The target is the RWP-RK domain-containing protein from Tribonema minus.

Target sequence: MTRAKLEVLFDRPVEQAARALGVSSTIIKRLCRRHGIPKWPYRQLLRIGELRVDAFLTSRPCSPTASRPF

Starting antibody Fv, with the heavy chain (HC) and light chain (LC) each numbered sequentially: VH: EVQLVESGGGLVQPGRSLKLSCLASGSTFSELFMKWIRQAPGKGLEWVASIDKDGDSTYYADTVKGRFTISRDNARNTLYLQMTSLRSEDTALYYCAAKPTRSSREPREFWGPGTVVTVSS VL: EIVLTQSPTTMAASPGEKVTLNCLASSSVYKMTWYQQKSGASPKLWIYGTSNLASGVPNRFSGSGSGTSYSLAISSMEAEDVATYYCLHVGINGAMTFGAGTKLELK

Predicted starting complex, target first:
């Protein structure tokens, strides 16, 4: 598991990233520590305005009113 | 569109204080992530400080921590930089910059023309 | 702390030439931002999220890279592309680092 593979998932909550990787949130937190990521950065990236600029990578819509995948 | 105008620059002696302002017009100031960026004469860009839209989180370059304070007044559409213990290496053109924190549209950044700070004996 | 090293420091290119500007990070970063600054003007957002062109940026520009190595490329140099280009890293901790810039001149 490379840091780059984690980084492409930073645009979503940790639970959603865990489902995308087929692992638990505990495993993702362990992988983050190995790669120098002290905390899953989704909320921080929202606060500093970094998630809105990546529309190409985050343009896959979730169904807004149907069933959620989680 | 957002327009940004910095003010408050000037000539000051080392060790003195100066407060910069950046007035925003034309848009929803309270949705902007804002930052100060400086550029010494003939040099590159240097990030100074940033603040989230509601003022809850602030960020500082190591070179200014403990000396500079970023703040905002969303009622007055104004960003501030309080500078204390000024040094000659703080001499620069200070830019105000902003971007929306929540938008599905193409990202835009807004930059002011800057205000000059000169720290000299 | 991330250090960004831009190379070359200065580059000259003739009209129509391909230009590549490099930005090397001291450790892995997840994406890179680029700014264009013309003499006497404020910087402009040019490339965001490593490879996305900001509004109004001509399609001859592209961005690429991953890990520690990132590039801004111009497929065919034009006179209006004369500027200094800065890479920027925005850390997940909110800290930001600019490279020292590459000055692009017309030959």
């Amino acid at each position: 598991m490379t840091r780059a593979k984690l980084e492409v998932l930073f645009d979503r909550p940790v639970e959603q990233a865990a489902r995308a990787l087929g692992v638990s949130s505990t495993i993702i937190k362990r992988l983050c520590r190995r790669h120098g990521i002290p905390k899953w950065p989704y909320r921080q990236l929202l606060r500093i305005g970094e998630l809105r600029v990546d529309a190409f990578l985050t343009s896959r819509p979730c169904s807004p009113t149907a069933s959620r995948p989680f | 569109e957002v327009q940004l105008v910095e003010s408050g620059g000037g000539l000051v002696q080392p060790g003195r204080s100066l407060k910069l302002s950046c007035l925003a017009s034309g848009s929803t100031f309270s949705e902007l992530f804002m930052k100060w960026i400086r550029q010494a004469p003939g040099k590159g860009l240097e990030w100074v400080a940033s603040i989230d839209k509601d003022g809850d989180s602030t960020y500082y370059a190591d070179t200014v921590k403990g000396r500079f304070t970023i703040s905002r007044d969303n009622a007055r559409n104004t960003l501030y930089l309080q500078m204390t213990s000024l040094r000659s290496e703080d001499t620069a053109l200070y830019y105000c910059a902003a971007k929306p924190t929540r938008s599905s549209r193409e990202p835009r950044e807004f930059w002011g023309p800057g205000t000059v700070v000169t720290v000299s004996s | 702390e991330i250090v960004l090293t831009q190379s070359p420091t200065t580059m000259a290119a003739s009209p129509g030439e391909k230009v590549t500007l490099n930005c090397l990070a001291s450790s892995s970063v997840y994406k890179m931002t680029w700014y264009q600054q013309k003499s006497g003007a404020s910087p402009k957002l040019w490339i965001y999220g490593t490879s996305n062109l900001a509004s109004g940026v001509p399609n001859r520009f592209s961005g690429s890279g991953s890990g520690t190595s990132y590039s801004l490329a111009i497929s065919s140099m034009e006179a209006e592309d004369v500027a200094t280009y800065y890479c920027l890293h925005v850390g997940i901790n909110g800290a930001m680092t600019f490279g020292a810039g590459t000055k692009l001149e017309l030959k």

All structures and binding outcomes here come from computation rather than experiment.

## Design 1: LC K31P

LC K31P replaces a CDR-L1 lysine that grazes target E50. Of the two, the starting sequence is the better predicted binder and remains the parent sequence. The variant has no reliable pose. Proline removes a positive charge near E50 and restricts the backbone, either of which may be responsible.

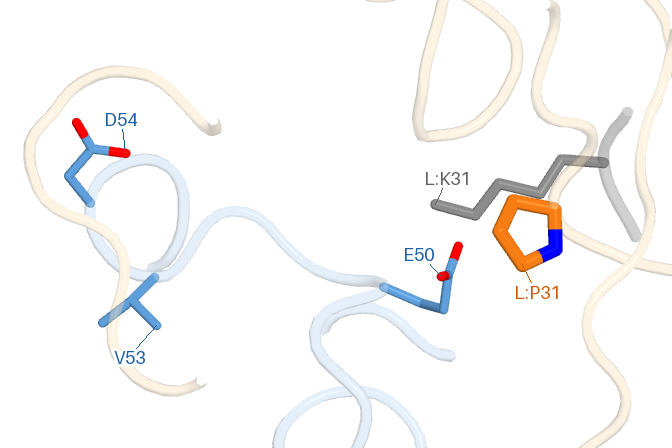
LC K31P near target E50, V53 and D54, with the old side chain in gray, the new one in orange and target residues in blue. Each close-up shows one of several predicted models, with close polar atoms joined by dashes; the text follows the consensus of the predictions, so the two can differ.

## Design 2: HC F33Y and LC V29D

HC F33 in CDR-H1 rests against target I48, while LC V29 in CDR-L1 lightly contacts target E7. The predicted verdict on HC F33Y with LC V29D is reduced binding, and both are dropped. The complex cannot be modelled with confidence. A hydroxyl beside nonpolar I48 or a negative charge near E7 could be unfavorable, but their effects are not separated.

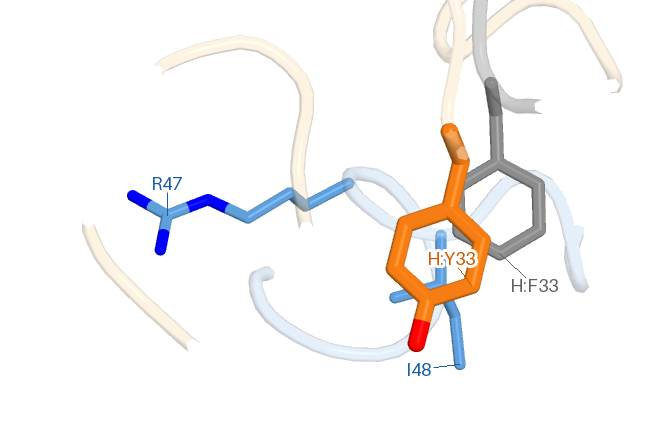
HC F33Y beside target R47 and I48.

## Design 3: LC V90A and LC I92L

These CDR-L3 substitutions replace V90, which lies against target E50, and I92, which contacts target F10, I37 and P41. In the prediction, the pair seems to hurt binding, so the parent sequence stays. No dependable pose emerges. Alanine offers less surface and leucine branches differently from isoleucine, so either might loosen the fit.

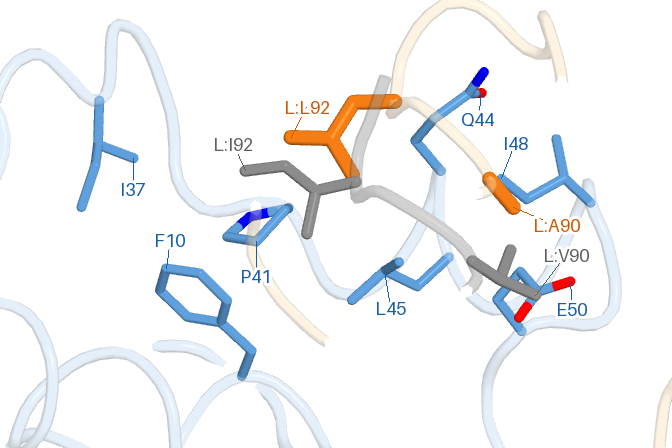
LC V90A and I92L with target F10, I37, P41, Q44, L45, I48 and E50.

## Design 4: HC T101L

HC T101L changes a CDR-H3 threonine that skims target L46, R47 and G49. Computed against the parent sequence, the outcome is positive for binding, and the substitution is carried forward. Leucine keeps these light contacts and also reaches I48, while LC N93 loses its backbone hydrogen bond to target Q44. A nonpolar side chain may suit the surroundings of L46 and I48, although such faint contacts do not fully explain the gain.

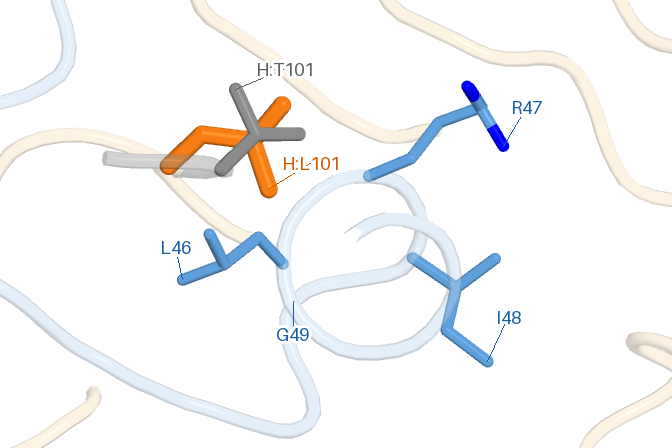
HC T101L near target L46, R47, I48 and G49, with the old binder laid onto the new pose.

## Design 5: HC F33E and HC K99F

HC F33 contacts target I48. HC K99 in CDR-H3 lies against target G49, donates a hydrogen bond to its backbone and forms a salt bridge with E50. The prediction for F33E with K99F is much worse binding, and neither is kept. The variant cannot be placed reliably. Phenylalanine cannot make the lysine's polar bonds, and glutamate puts a charge beside I48, so both may contribute.

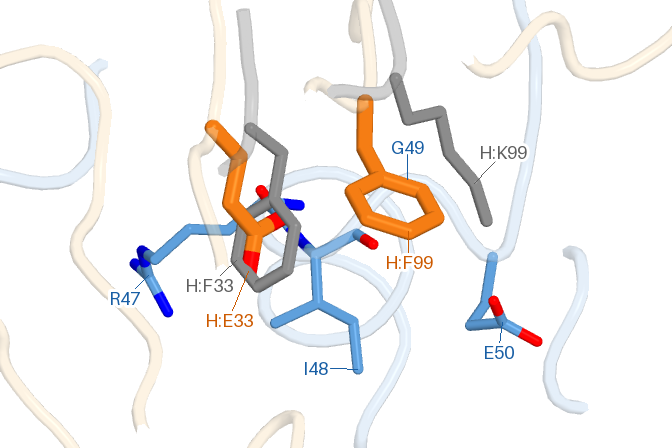
HC F33E and K99F near target R47, I48, G49 and E50, with the variant laid onto the earlier design's pose.

## Design 6: HC K53R and HC R102K

Neither HC K53 in CDR-H2 nor HC R102 in CDR-H3 makes lasting contact with the target. The K53R/R102K variant is predicted to bind about as strongly as the parent sequence, which is retained. The new residues also stay unengaged, so exchanging one positive side chain for another probably changes little.

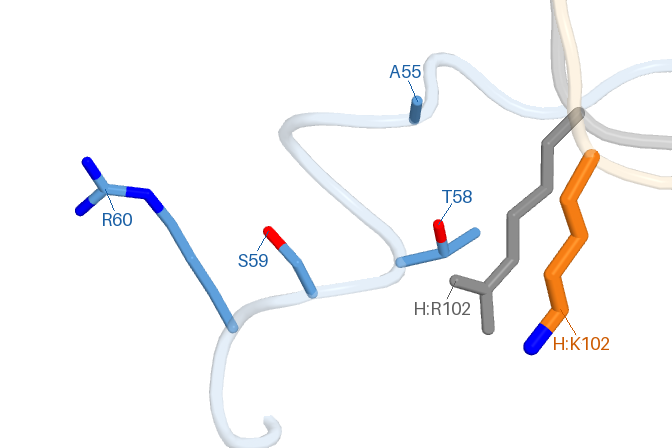
HC R102K with target A55, T58, S59 and R60.

## Design 7: HC S103I and LC I92F

HC S103 in CDR-H3 makes a backbone hydrogen bond to target R52. LC I92 contacts target F10, I37 and P41 and, in this parent sequence, makes a backbone hydrogen bond to Q44. Of the two sequences, the S103I/I92F variant is the better predicted binder and becomes the parent sequence.

HC I103 sits against target R52 and D54 in place of the serine's hydrogen bond. LC F92 keeps the isoleucine's contacts and adds L45. Elsewhere, HC F33 reaches target R47 and HC L101 forms a main-chain hydrogen bond with V53, while HC Y59 loses its hydrogen bond to Q44. Greater nonpolar coverage is a plausible cause, but neither substitution can be credited alone.

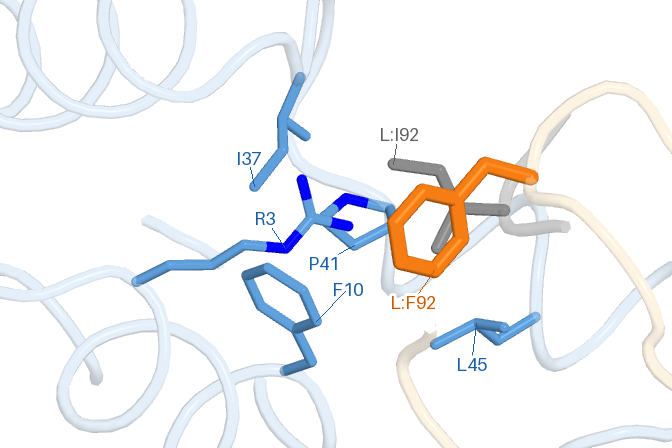
LC I92F among target R3, F10, I37, P41 and L45.

## Design 8: HC F33V and HC D52N

HC F33 now spans target R47 and I48, and HC D52 in CDR-H2 lies against R47. The computed verdict on F33V with D52N is sharply reduced binding, and the pair is discarded. Valine contacts only I48, asparagine merely brushes R47, and HC L101 loses its bond to target V53. Both substitutions withdraw from R47, which may explain the size of the loss.

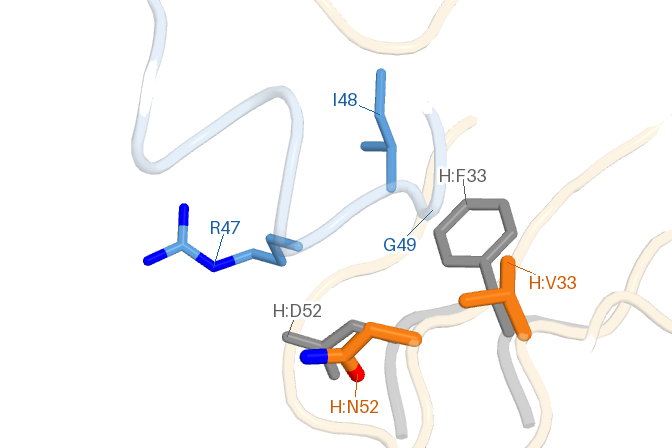
HC F33V and D52N beside target R47, I48 and G49.

## Design 9: HC F33Q and LC N93S

These substitutions replace the HC ring lying against target R47 and I48 and a CDR-L3 asparagine that grazes target Q44. As modelled, they seem to hurt binding severely, and the parent sequence stands. HC Q33 hydrogen-bonds to the I48 backbone but loses the ring's packing, and HC D52 loses its contact with R47. LC S93 still grazes Q44. The new bond probably cannot replace the nonpolar contact, though the serine may also contribute.

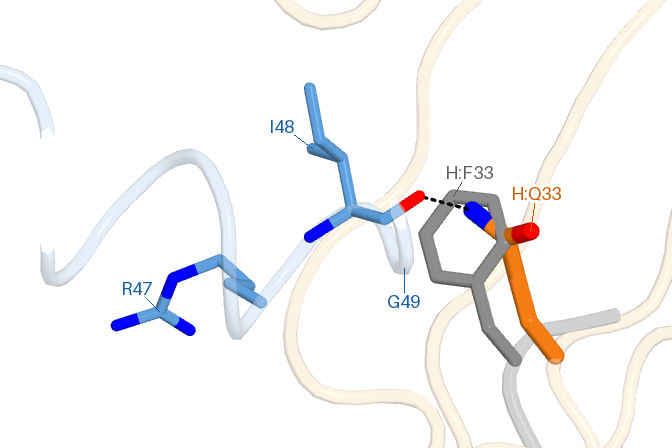
HC F33Q beside target R47, I48 and G49.

## Design 10: HC D52N

HC D52N alone replaces the aspartate lying against target R47. Computed against the parent sequence, the outcome is negative for binding, so D52 stays. Asparagine makes only marginal contact with R47. Because the two side chains are similar in size, the lost attraction between opposite charges is the likely cause.

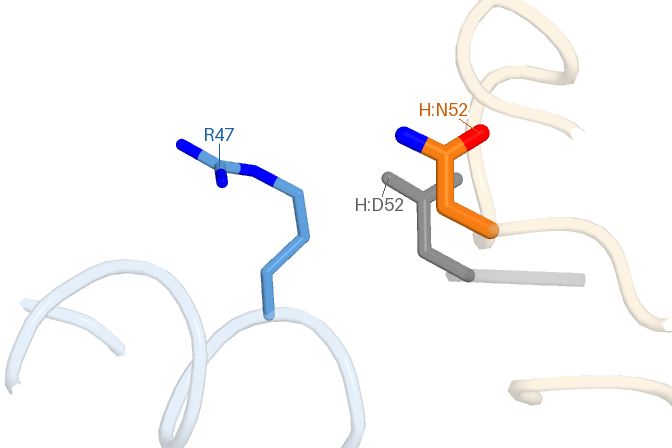
HC D52N next to target R47.

## Design 11: HC F33V

HC F33V alone replaces the ring that covers target R47 and I48. The prediction is worse binding, and F33 stays. Valine retains only I48, and the bond between HC L101 and target V53 disappears, although HC D52 gains a salt bridge with R47. Valine is probably too small to stand in for the ring. F33V and D52N each carry a predicted cost, consistent with their larger combined loss in design 8.

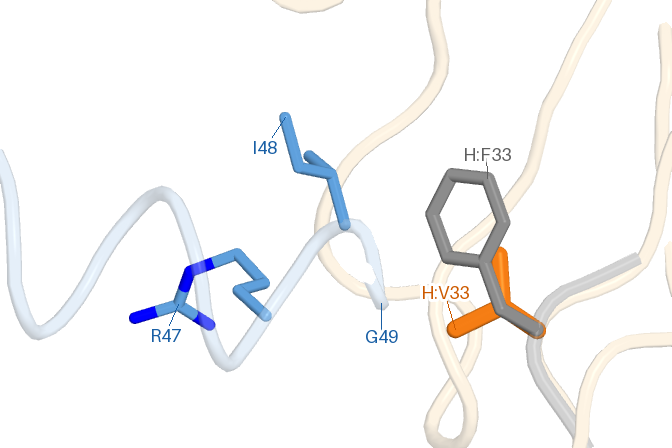
HC F33V beside target R47, I48 and G49.

## Design 12: HC R102L and LC Y48S

HC R102 now grazes target V53, and the framework residue LC Y48 rests on target P69 and F70. The R102L/Y48S variant is predicted to bind more strongly than the parent sequence, and both substitutions are carried forward.

HC L102 nestles against target L46, L51, V53 and F56, whereas LC S48 makes no stable contact. HC I103 gains contacts with target E50 and L51, including a main-chain hydrogen bond to L51. The contacts of HC F33 with R47 and HC P107 with R52 are lost, as is the bond from HC L101 to V53. Leucine plausibly suits this hydrophobic patch better than the charged arginine or lysine, though its effect is not isolated from Y48S.

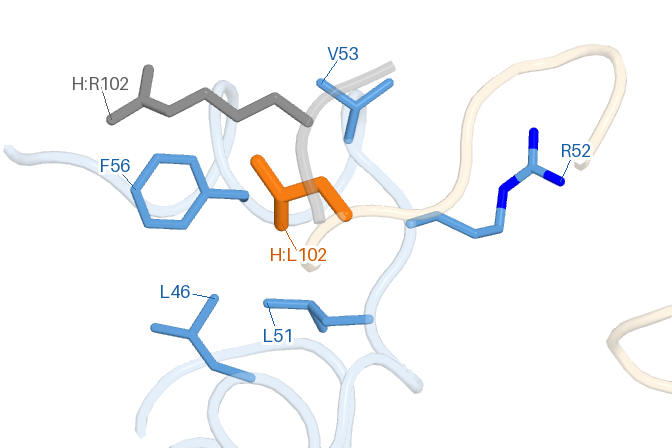
HC R102L among target L46, L51, R52, V53 and F56.

## Design 13: LC N93Q

LC N93Q lengthens the amide side chain that lightly contacts target Q44. Of the two, the parent sequence is the better predicted binder and is retained. Glutamine brushes both P38 and Q44, and these weak contacts do not explain the decline.

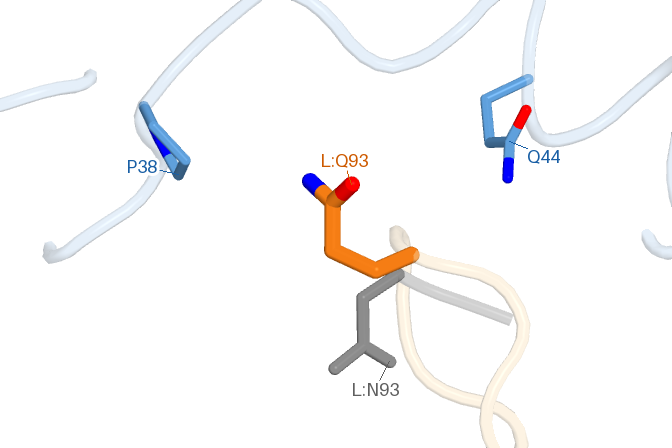
LC N93Q near target P38 and Q44.

## Design 14: LC N93R

LC N93R puts a long, positive side chain in place of the same asparagine beside target Q44. The predicted verdict is reduced binding, so N93 stays. Arginine still only skims Q44, but the pose shifts. HC R105 gains a backbone hydrogen bond to target R52 and LC F92 gains contact with I37, while HC L102 loses L46, L51 and V53. Disruption of that hydrophobic cluster may account for this loss.

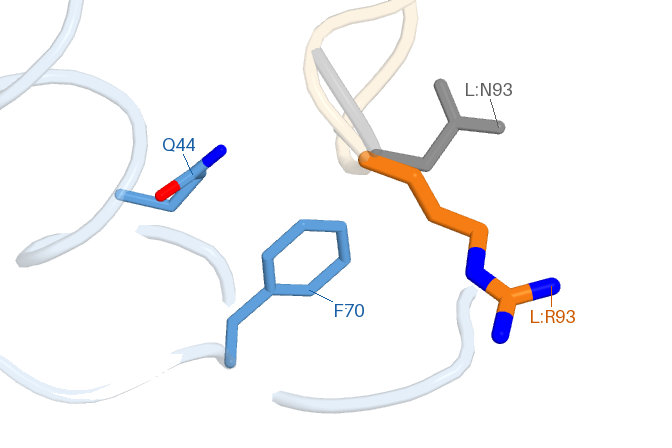
LC N93R with target Q44 and F70, with the old binder laid onto the new pose.

## Design 15: HC S57E and LC Y30L

HC S57 in CDR-H2 grazes target R47, and LC Y30 in CDR-L1 covers target E7, F10 and L45. In the prediction, S57E with Y30L seems to hurt binding, and neither is adopted. HC E57 settles against R47, and LC K31 gains a salt bridge and a hydrogen bond with target E50, but LC L30 does not reach L45. Losing the aromatic ring may outweigh these gains, although the substitutions are not tested separately.

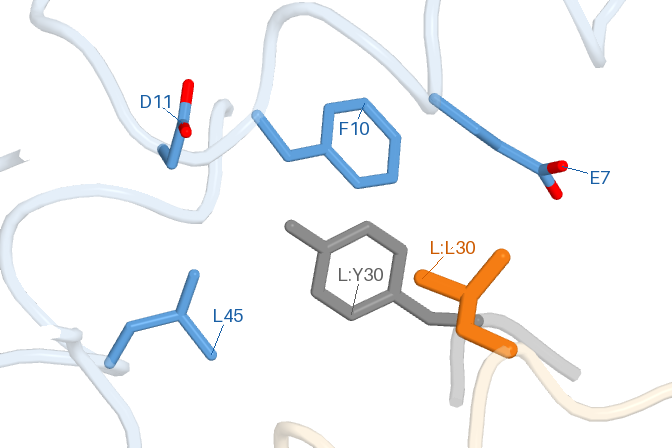
LC Y30L near target E7, F10, D11 and L45.

## Final sequence and target preferences

Design 12 is the best overall, carrying HC T101L, R102L and S103I with LC Y48S and I92F. It is predicted to bind far better than the starting sequence, and its modelled interface is moderately confident.

Final sequence: VH: EVQLVESGGGLVQPGRSLKLSCLASGSTFSELFMKWIRQAPGKGLEWVASIDKDGDSTYYADTVKGRFTISRDNARNTLYLQMTSLRSEDTALYYCAAKPLLISREPREFWGPGTVVTVSS VL: EIVLTQSPTTMAASPGEKVTLNCLASSSVYKMTWYQQKSGASPKLWISGTSNLASGVPNRFSGSGSGTSYSLAISSMEAEDVATYYCLHVGFNGAMTFGAGTKLELK

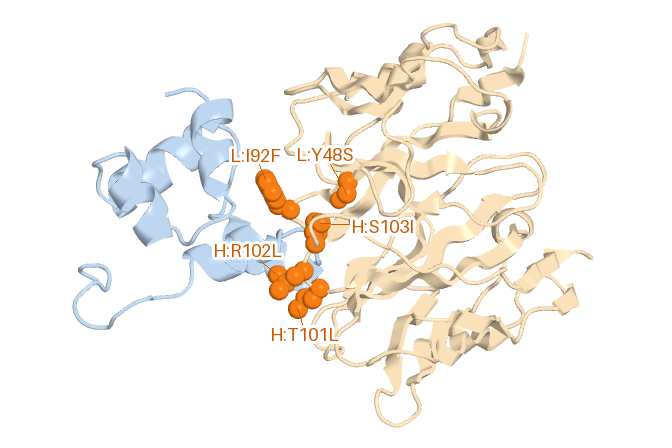
The final complex, with the target in pale blue, the binder in pale orange and side chains that differ from the start as orange spheres.

The predictions favor nonpolar side chains at HC 101–103. HC L102 covers target L46, L51, V53 and F56, while HC I103 lies along the G49–R52 loop and makes main-chain hydrogen bonds with L51 and V53. Aromatic rings at LC 30 and 92 appear to suit the helical surface around target F10 and L45, and HC F33 and Y59 cover target I48.

Opposite charges complement this packing, with HC D52 beside target R47 and HC K99 paired with E50. LC V90 also contacts E50, and LC N52 hydrogen-bonds to target R52.

The predictions argue against shrinking HC F33, neutralizing HC D52, placing proline at LC 31 or lengthening LC N93. Polar replacements for HC F33 and changes to HC K99 or LC Y30 also appear unfavorable, though that evidence comes only from paired substitutions.